Design review of a nanobody against an actinomycete Nudix hydrolase domain-containing protein

The starting design was a 125-residue nanobody that sat against a helix and its neighboring loops near the C-terminus of the target, a Nudix hydrolase domain-containing protein from Actinomycetes. All structures and outcomes here are model predictions, not experimental results.

Target sequence: MPIPEFIVALREKVGHAPLWLSGVSVVIRDDDGRVLLTRRADNGQWAVVSGVLEPGEEPSAAAVREAKEETGVDAELIRITSVDVTEPITYPNGDVTQYLDVCFLARWTGGDAHVADDENLEVAWFAPSELPSDMTETSRLRLAKALLDKPEAWFLR

Starting design: QVQLVESGGGSVQAGGSLRLSCAASGNISDIIAMGWFRQGPGKEREGVASIYRTITFTYYTDSVKGRFTISQDNAKNTIYLQMNSLKPEDTAMYFCAGARVFSTKEFTEGEVDYWGRGTQVTVSS

Backbone model:
Amino acid sequence: MPIPEFIVALREKVGHAPLWLSGVSVVIRDDDGRVLLTRRADNGQWAVVSGVLEPGEEPSAAAVREAKEETGVDAELIRITSVDVTEPITYPNGDVTQYLDVCFLARWTGGDAHVADDENLEVAWFAPSELPSDMTETSRLRLAKALLDKPEAWFLR
Amino acid sequence: QVQLVESGGGSVQAGGSLRLSCAASGNISDIIAMGWFRQGPGKEREGVASIYRTITFTYYTDSVKGRFTISQDNAKNTIYLQMNSLKPEDTAMYFCAGARVFSTKEFTEGEVDYWGRGTQVTVSS
């Protein structure tokens, strides 16, 4: 999914000023315990599936939608694994954005993982013990939190 | 409620090796990263190495890269620090540390939620 239309409209009014947006991330596991990663076209780094909530969209709906749109994978959400705030991100065009992120753990239920949009260069499954070294910092943290052996979502106390 | 217990410290000649261990017990389920800090004579405590508990990423301060290796045995809730090619400047009290929040690659003192009591490493020339 390219930049959502609502964000384009906002940027026309505020320029590069900092925006506070809501995002979702999804850690998708197959039956062997591997996790699904995508290699981002914008920086060449591996990341978990993620995206921005559309206006009025529930985080759970956004998580399932982003998984399908980016990778073709059908995902059944299991639980929320973390809620946190990203550092401000300055994009190459000068835009500044900071996200509230809700991360989910999900089970792969169907669809063959593949590059399903033009925002990603690759899609692949990885064992947590053999993750690619060039993962984004945010995705390393989201994976580390999602794979904790507890049912509660992680949050900063 | 969380206890971190270090072992493996001692005295060694320069160029030698030591292996430190840190066993974690108690309610450790929300610890995301563990690692080692050290404090030399008259110096501030500094981060040495860290490891995520659930994924394979590690960090090392520049002065120990290539000489020290952090590892873990999750079945025993234990991390290790293999210290090779030891130098007199590695002389320090080494502390095990655990963090529930880990916002940078570098394991900083401000991120540490749990400390061990420390184990002394002395490297003589």

Numbering is sequential along each chain and follows no antibody scheme. The binder's CDR2 supplied much of the interface, with Y52, T54, I55 and F57 covering the target from R140 to L148 and reaching L131. From CDR1, I32 met target K145, L148 and W154. In CDR3, R100 and V101 lay against target W154, while K105 sat near the like charge of target R140.

The first variant, T54N/F57L, changed CDR2. T54 had hydrogen-bonded to the backbone of target A144 and touched L147 and L148, while F57 had covered target L131, S133, M135 and R140. The binder bearing these edits was predicted to underperform the starting design. It could not be placed reliably. Losing either the threonine methyl or the aromatic ring may have cost nonpolar contact.

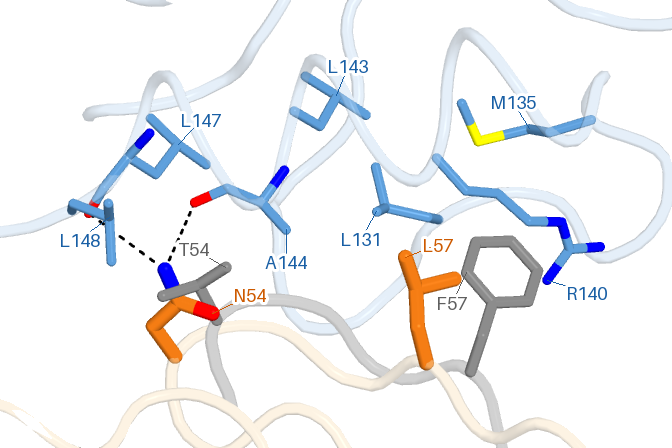
T54N/F57L near target L131, R140, A144 and L148, with old side chains in gray, new ones in orange and target residues in blue. Each close-up shows one of several predicted models, with close polar atoms joined by dashes; the description keeps to bonds found in a majority of the models.

I32Q/I55L replaced I32, which had touched target K145, L148 and W154, and I55, which had rested on target L131, R140, L143 and A144. The variant was predicted to lower affinity. Its position was uncertain, but a polar glutamine may have suited the largely nonpolar patch poorly, or leucine's different branching may have spoiled the fit.

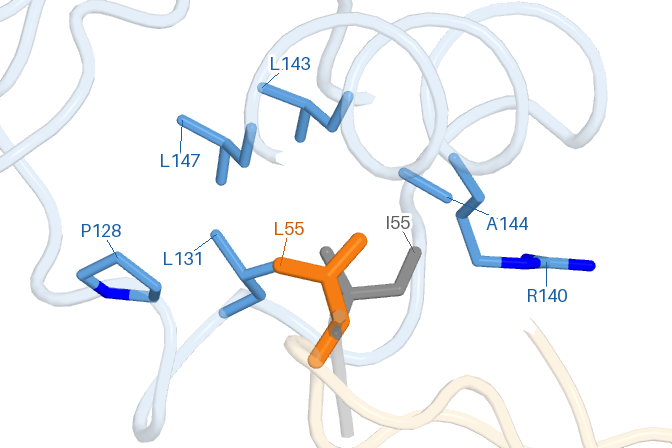
I55L among target L131, R140, L143 and A144.

F57Y added a hydroxyl to the ring lying against target L131, S133, M135 and R140. Relative to the starting design, it seemed to leave predicted complex formation about the same. No dependable pose emerged to show where the hydroxyl went, and the starting design stayed in place.

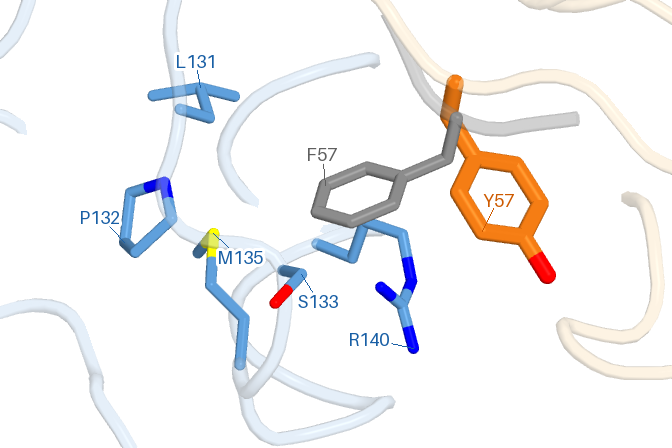
F57Y beside target L131, S133, M135 and R140.

F57Y/R100G repeated that edit and removed the side chain of R100, whose backbone had hydrogen-bonded to target W154. The variant showed better predicted binding and became the best design so far. Y57 touched only target R140, and G100 just grazed target W154. Binder D30 gained a salt bridge to target R157 and T56 a backbone hydrogen bond to target P128, while V101 left target W154 and L156. Since F57Y alone had been neutral, R100G probably made the difference, perhaps by freeing the loop or removing positive charge near a basic surface.

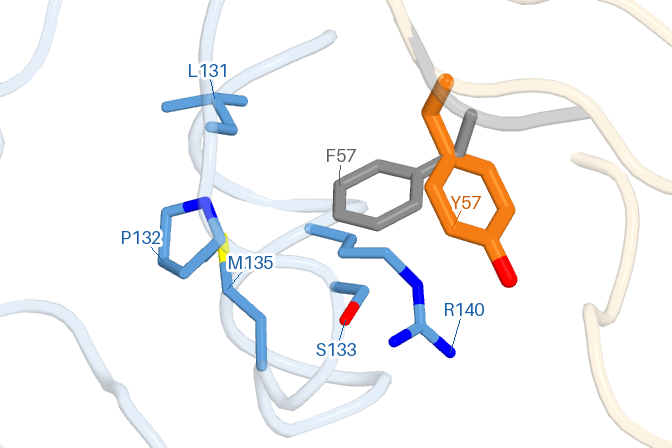
F57Y, from F57Y/R100G, beside target L131, S133, M135 and R140.

On that background, I55Y/G110E/E111Q enlarged the residue touching target L131, L143 and A144 and changed two CDR3 residues that had no consistent contact. This binder underperformed the best design so far in the predictions. Its placement was unresolved, and the loss could not be assigned to one edit.

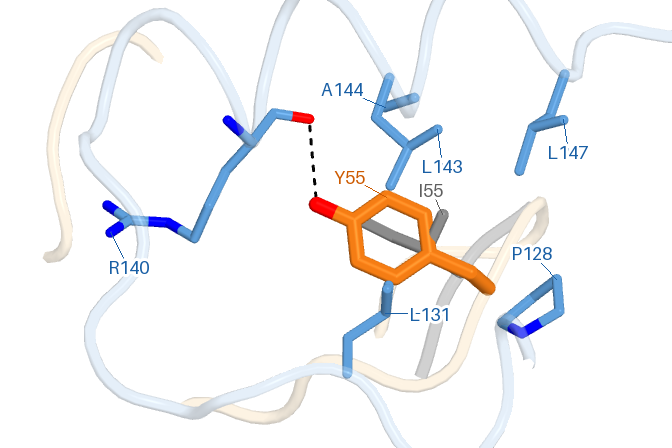
I55Y among target L131, L143, A144 and L147.

I32L/I55K/V101I touched all three CDRs. I32 had met target A144, K145, L148 and W154, I55 target L131, L143 and A144, and V101 target L141. The variant was predicted to lower affinity sharply. No reliable pose was found. Putting a charged lysine among leucines was a plausible cause, though the other edits may have contributed.

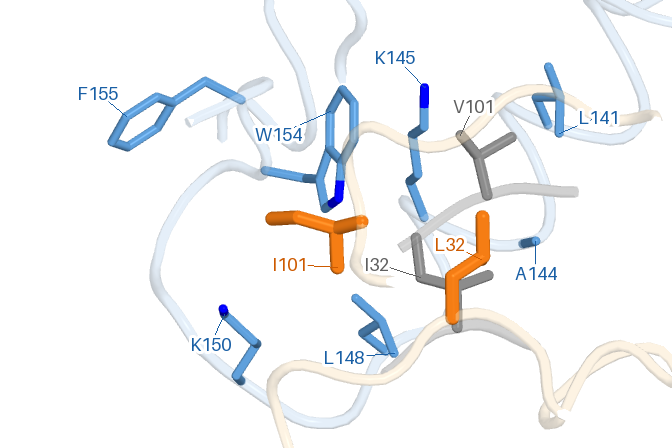
I32L and V101I laid onto the earlier design's pose, near target L141, K145, L148 and W154.

In Y52F/I55Y/F102P, Y52 had rested on target L141 and A144, I55 on target L131, L143 and A144, and F102 had only brushed target L141. Relative to the best design so far, the edits seemed to strongly favor modelled complex formation, and all three were carried forward. F52 added target R140 to its contacts, and P102 settled against target L141. Y55 kept the isoleucine's partners, reached target L147 and hydrogen-bonded to the backbone of target R140. Elsewhere, binder D30 and V101 picked up target W154, while T56 let go of target P128 and S129. Tyrosine probably filled the leucine-lined patch more fully, and proline may have stiffened CDR3, but their shares were not separated.

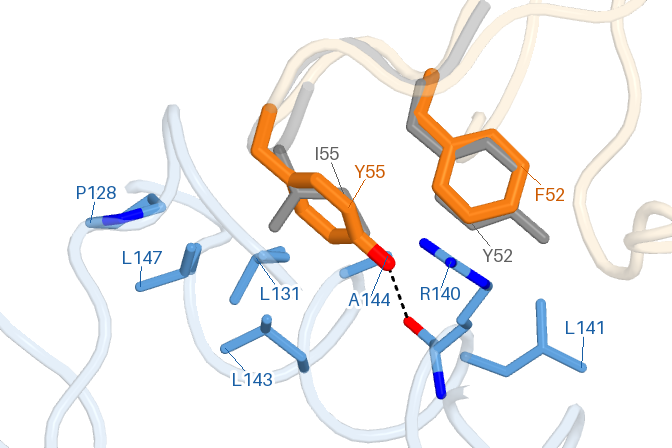
I55Y and Y52F against target L131, R140, L141, L143, A144 and L147.

D30F/T54Q replaced two polar residues. D30 had formed salt bridges with target K150 and R157 and met W154, partly through a backbone hydrogen bond. T54 had bonded to the backbone of target A144 beside L147 and L148. The variant showed far poorer predicted binding and had no trustworthy pose. Phenylalanine cannot form salt bridges, and glutamine may have been too long for the threonine's site.

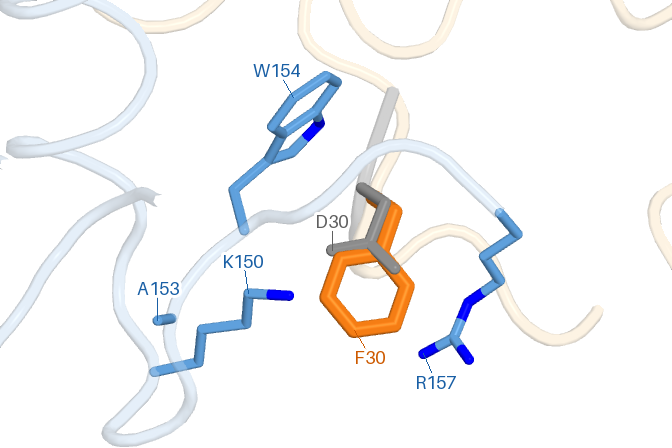
D30F laid onto the earlier design's pose, near target K150, W154 and R157.

V101T swapped a methyl for a hydroxyl in the valine lying against target W154. The binder bearing it was predicted to fall far short of the best design so far, and its placement was uncertain. Since the two side chains are nearly the same shape, the tryptophan probably needed a nonpolar neighbor.

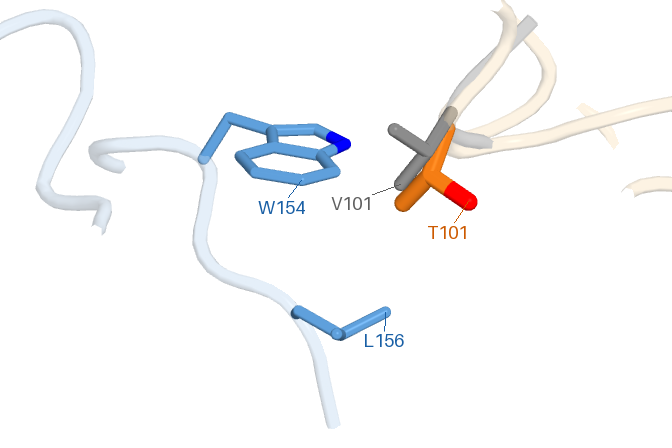
V101T beside target W154 and L156.

G110E, on its own, changed a CDR3 glycine with no lasting target contact. It was predicted to be strongly affinity-lowering. There was no reliable pose, and contacts did not explain the loss. The loop may have needed glycine's backbone freedom or tolerated the charge poorly, which could also account for the result with I55Y/G110E/E111Q.

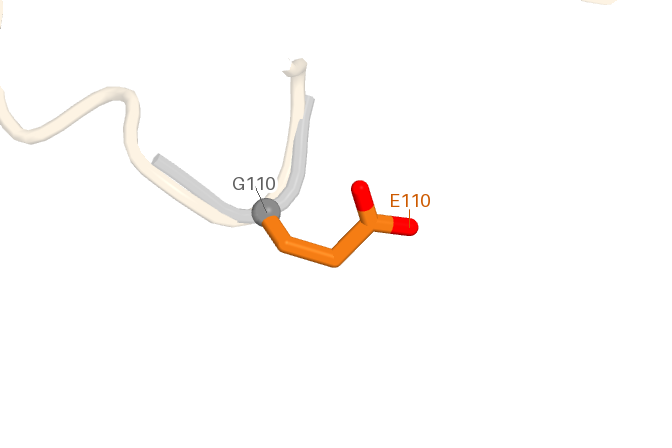
G110E laid onto the earlier design's pose, with no target residue close enough to draw.

S29D/D30I moved the CDR1 aspartate one position earlier. S29 had lightly touched target L148 and K150, while D30 had engaged target K150, W154 and R157. Relative to the best design so far, the pair seemed to strongly disfavor predicted complex formation. The binder could not be positioned with confidence. An acid at 29 may have been unable to stand in for the one at 30.

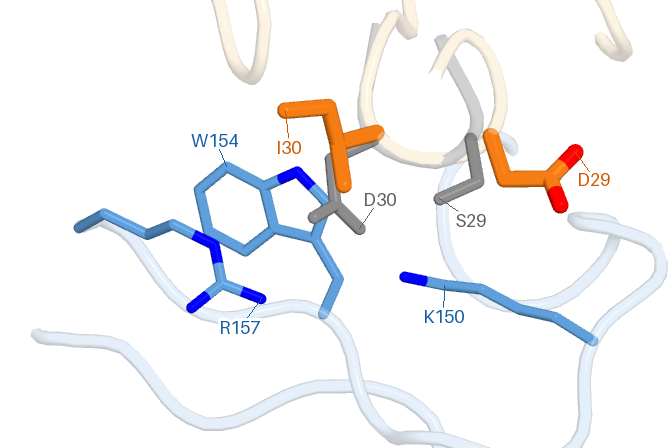
S29D/D30I laid onto the earlier design's pose, near target K150, W154 and R157.

A33Q lengthened a CDR1 residue that had no consistent contact with the target. The variant showed better predicted binding and became the best design so far. Q33 made no steady contact either, but binder G100 gained a backbone hydrogen bond to target W154, V101 reached target L156, and P102 reached target K145. Binder D30 gave up target W154 and R157. The effect was probably indirect, with glutamine adjusting how CDR1 and CDR3 sat together.

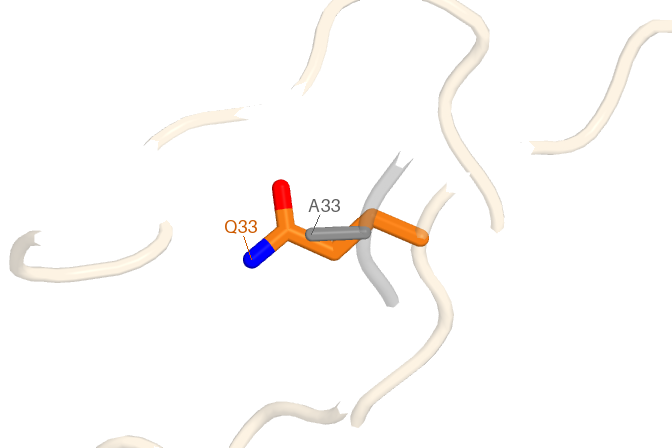
A33Q, with no target residue close enough to draw.

Y55I/P102V/G110E came next. Y55 had filled the patch at target L131, L143, A144 and L147 and bonded to the R140 backbone, P102 had touched target L141, K145 and W154, and G110 had no regular partner. This binder was predicted to underperform the best design so far by a wide margin. I55 lacked the hydrogen bond and the reach to target L147, V102 only grazed target L141, and E110 stayed out of contact. Binder T56 bonded to the backbone of target P128 and S129, apparently without compensating. Any of the three edits could have contributed.

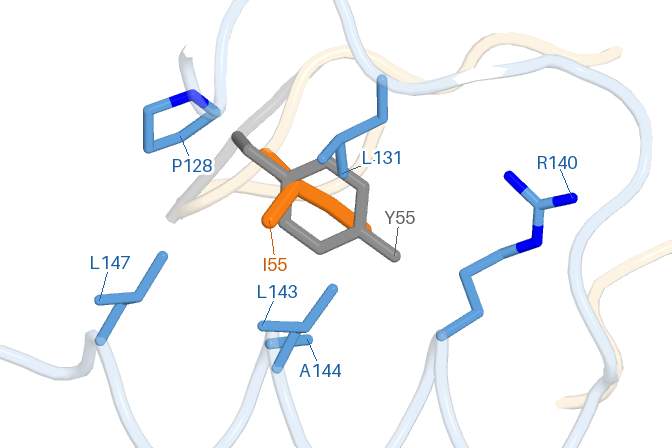
Y55I among target L131, R140, L143, A144 and L147.

T104Y enlarged a CDR3 threonine that had nestled against target E137, R140 and L141. The variant was predicted to lower affinity greatly. Y104 hydrogen-bonded to target E137 and still touched L141, but lost R140. The ring may have been too bulky for the site, and an exposed hydrogen bond often gains little because water competes for it.

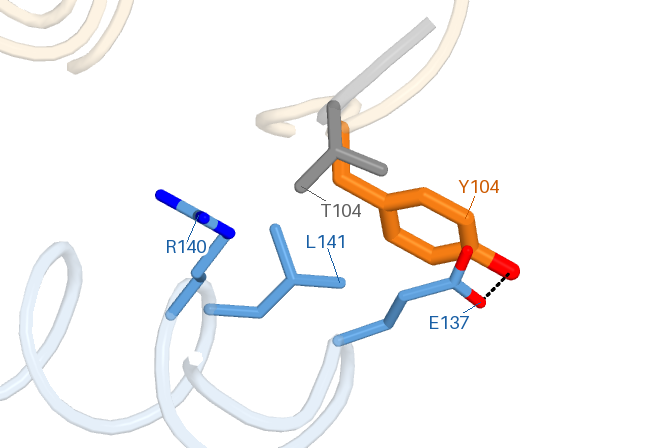
T104Y beside target E137, R140 and L141.

S103T/G110E changed S103, which had skimmed target L141, along with the noncontacting glycine. Relative to the best design so far, it seemed to strongly disfavor modelled complex formation. Contacts at the edited positions were unchanged, but binder V101 lost target L156 and T104 lost target L141, suggesting a shift in CDR3. G110E had been costly alone, so S103T could not be judged.

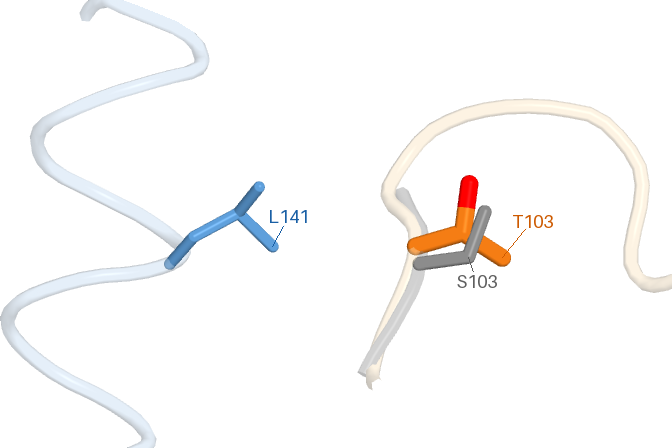
S103T beside target L141.

Y55I/Y57F restored two starting residues. Y55 had occupied the leucine-lined patch and bonded to the backbone of target R140, and Y57 had leaned on that same arginine. The variant showed much poorer predicted binding. F57 kept its contact, whereas I55 again lacked the hydrogen bond and target L147. As phenylalanine and tyrosine at 57 had performed alike earlier, losing Y55 was the likelier cause.

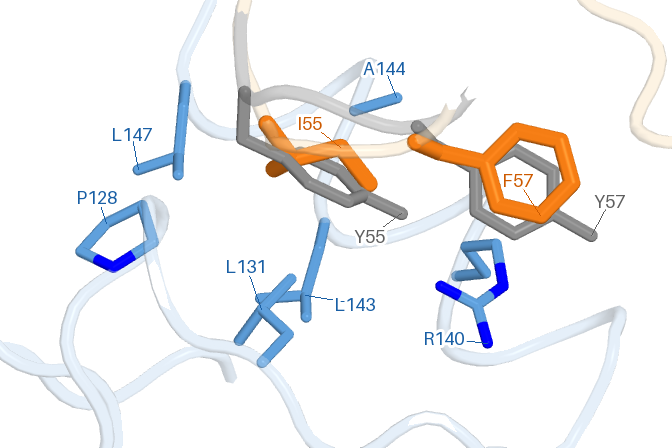
Y55I/Y57F near target L131, R140, L143, A144 and L147.

P102F returned phenylalanine to the position where proline had touched target L141, K145 and W154. The binder bearing it was predicted to do far worse than the best design so far. F102 met target L141, A144 and K145, but binder V101 lost target W154 and L156, and I32 lost target K145. Proline's small, rigid ring probably held CDR3 in a shape that let its neighbors reach the target.

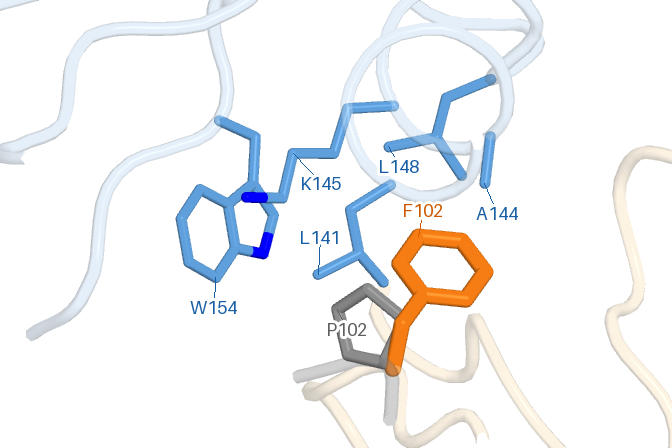
P102F among target L141, A144, K145, L148 and W154.

The best design overall was the one reached with A33Q. It carried A33Q/Y52F/I55Y/F57Y/R100G/F102P, was predicted to bind far better than the start, and had a confidently modelled interface.

Final design: QVQLVESGGGSVQAGGSLRLSCAASGNISDIIQMGWFRQGPGKEREGVASIFRTYTYTYYTDSVKGRFTISQDNAKNTIYLQMNSLKPEDTAMYFCAGAGVPSTKEFTEGEVDYWGRGTQVTVSS

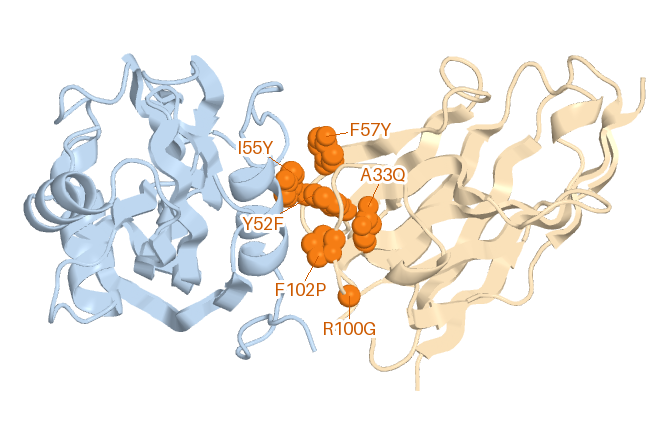
The final complex, with the target in pale blue, the binder in pale orange and side chains that differ from the start as orange spheres.

The predictions favored a binder that covered the nonpolar face of the target helix with CDR2 and held target W154 with CDR3. Binder position 55 did best as tyrosine, filling the space among target L131, L143, A144 and L147 while bonding to the R140 backbone. Around it, aromatic residues at 52 and 57 met target A144 and R140. Binder I32 and T54 covered target A144 and L148, and D30 paired with target K150. Replacing any of those three went with poorer predicted binding, though none was changed alone.

In CDR3, the predictions favored glycine at 100, a nonpolar valine at 101, proline at 102 and a compact threonine at 104. Away from the contact surface, they preferred glutamine to alanine at 33 and glycine to glutamate at 110. The clearest things to avoid were a hydroxyl at 101, aromatic bulk at 102 or 104, and glutamate at 110, with lysine at 55 suspect on weaker evidence.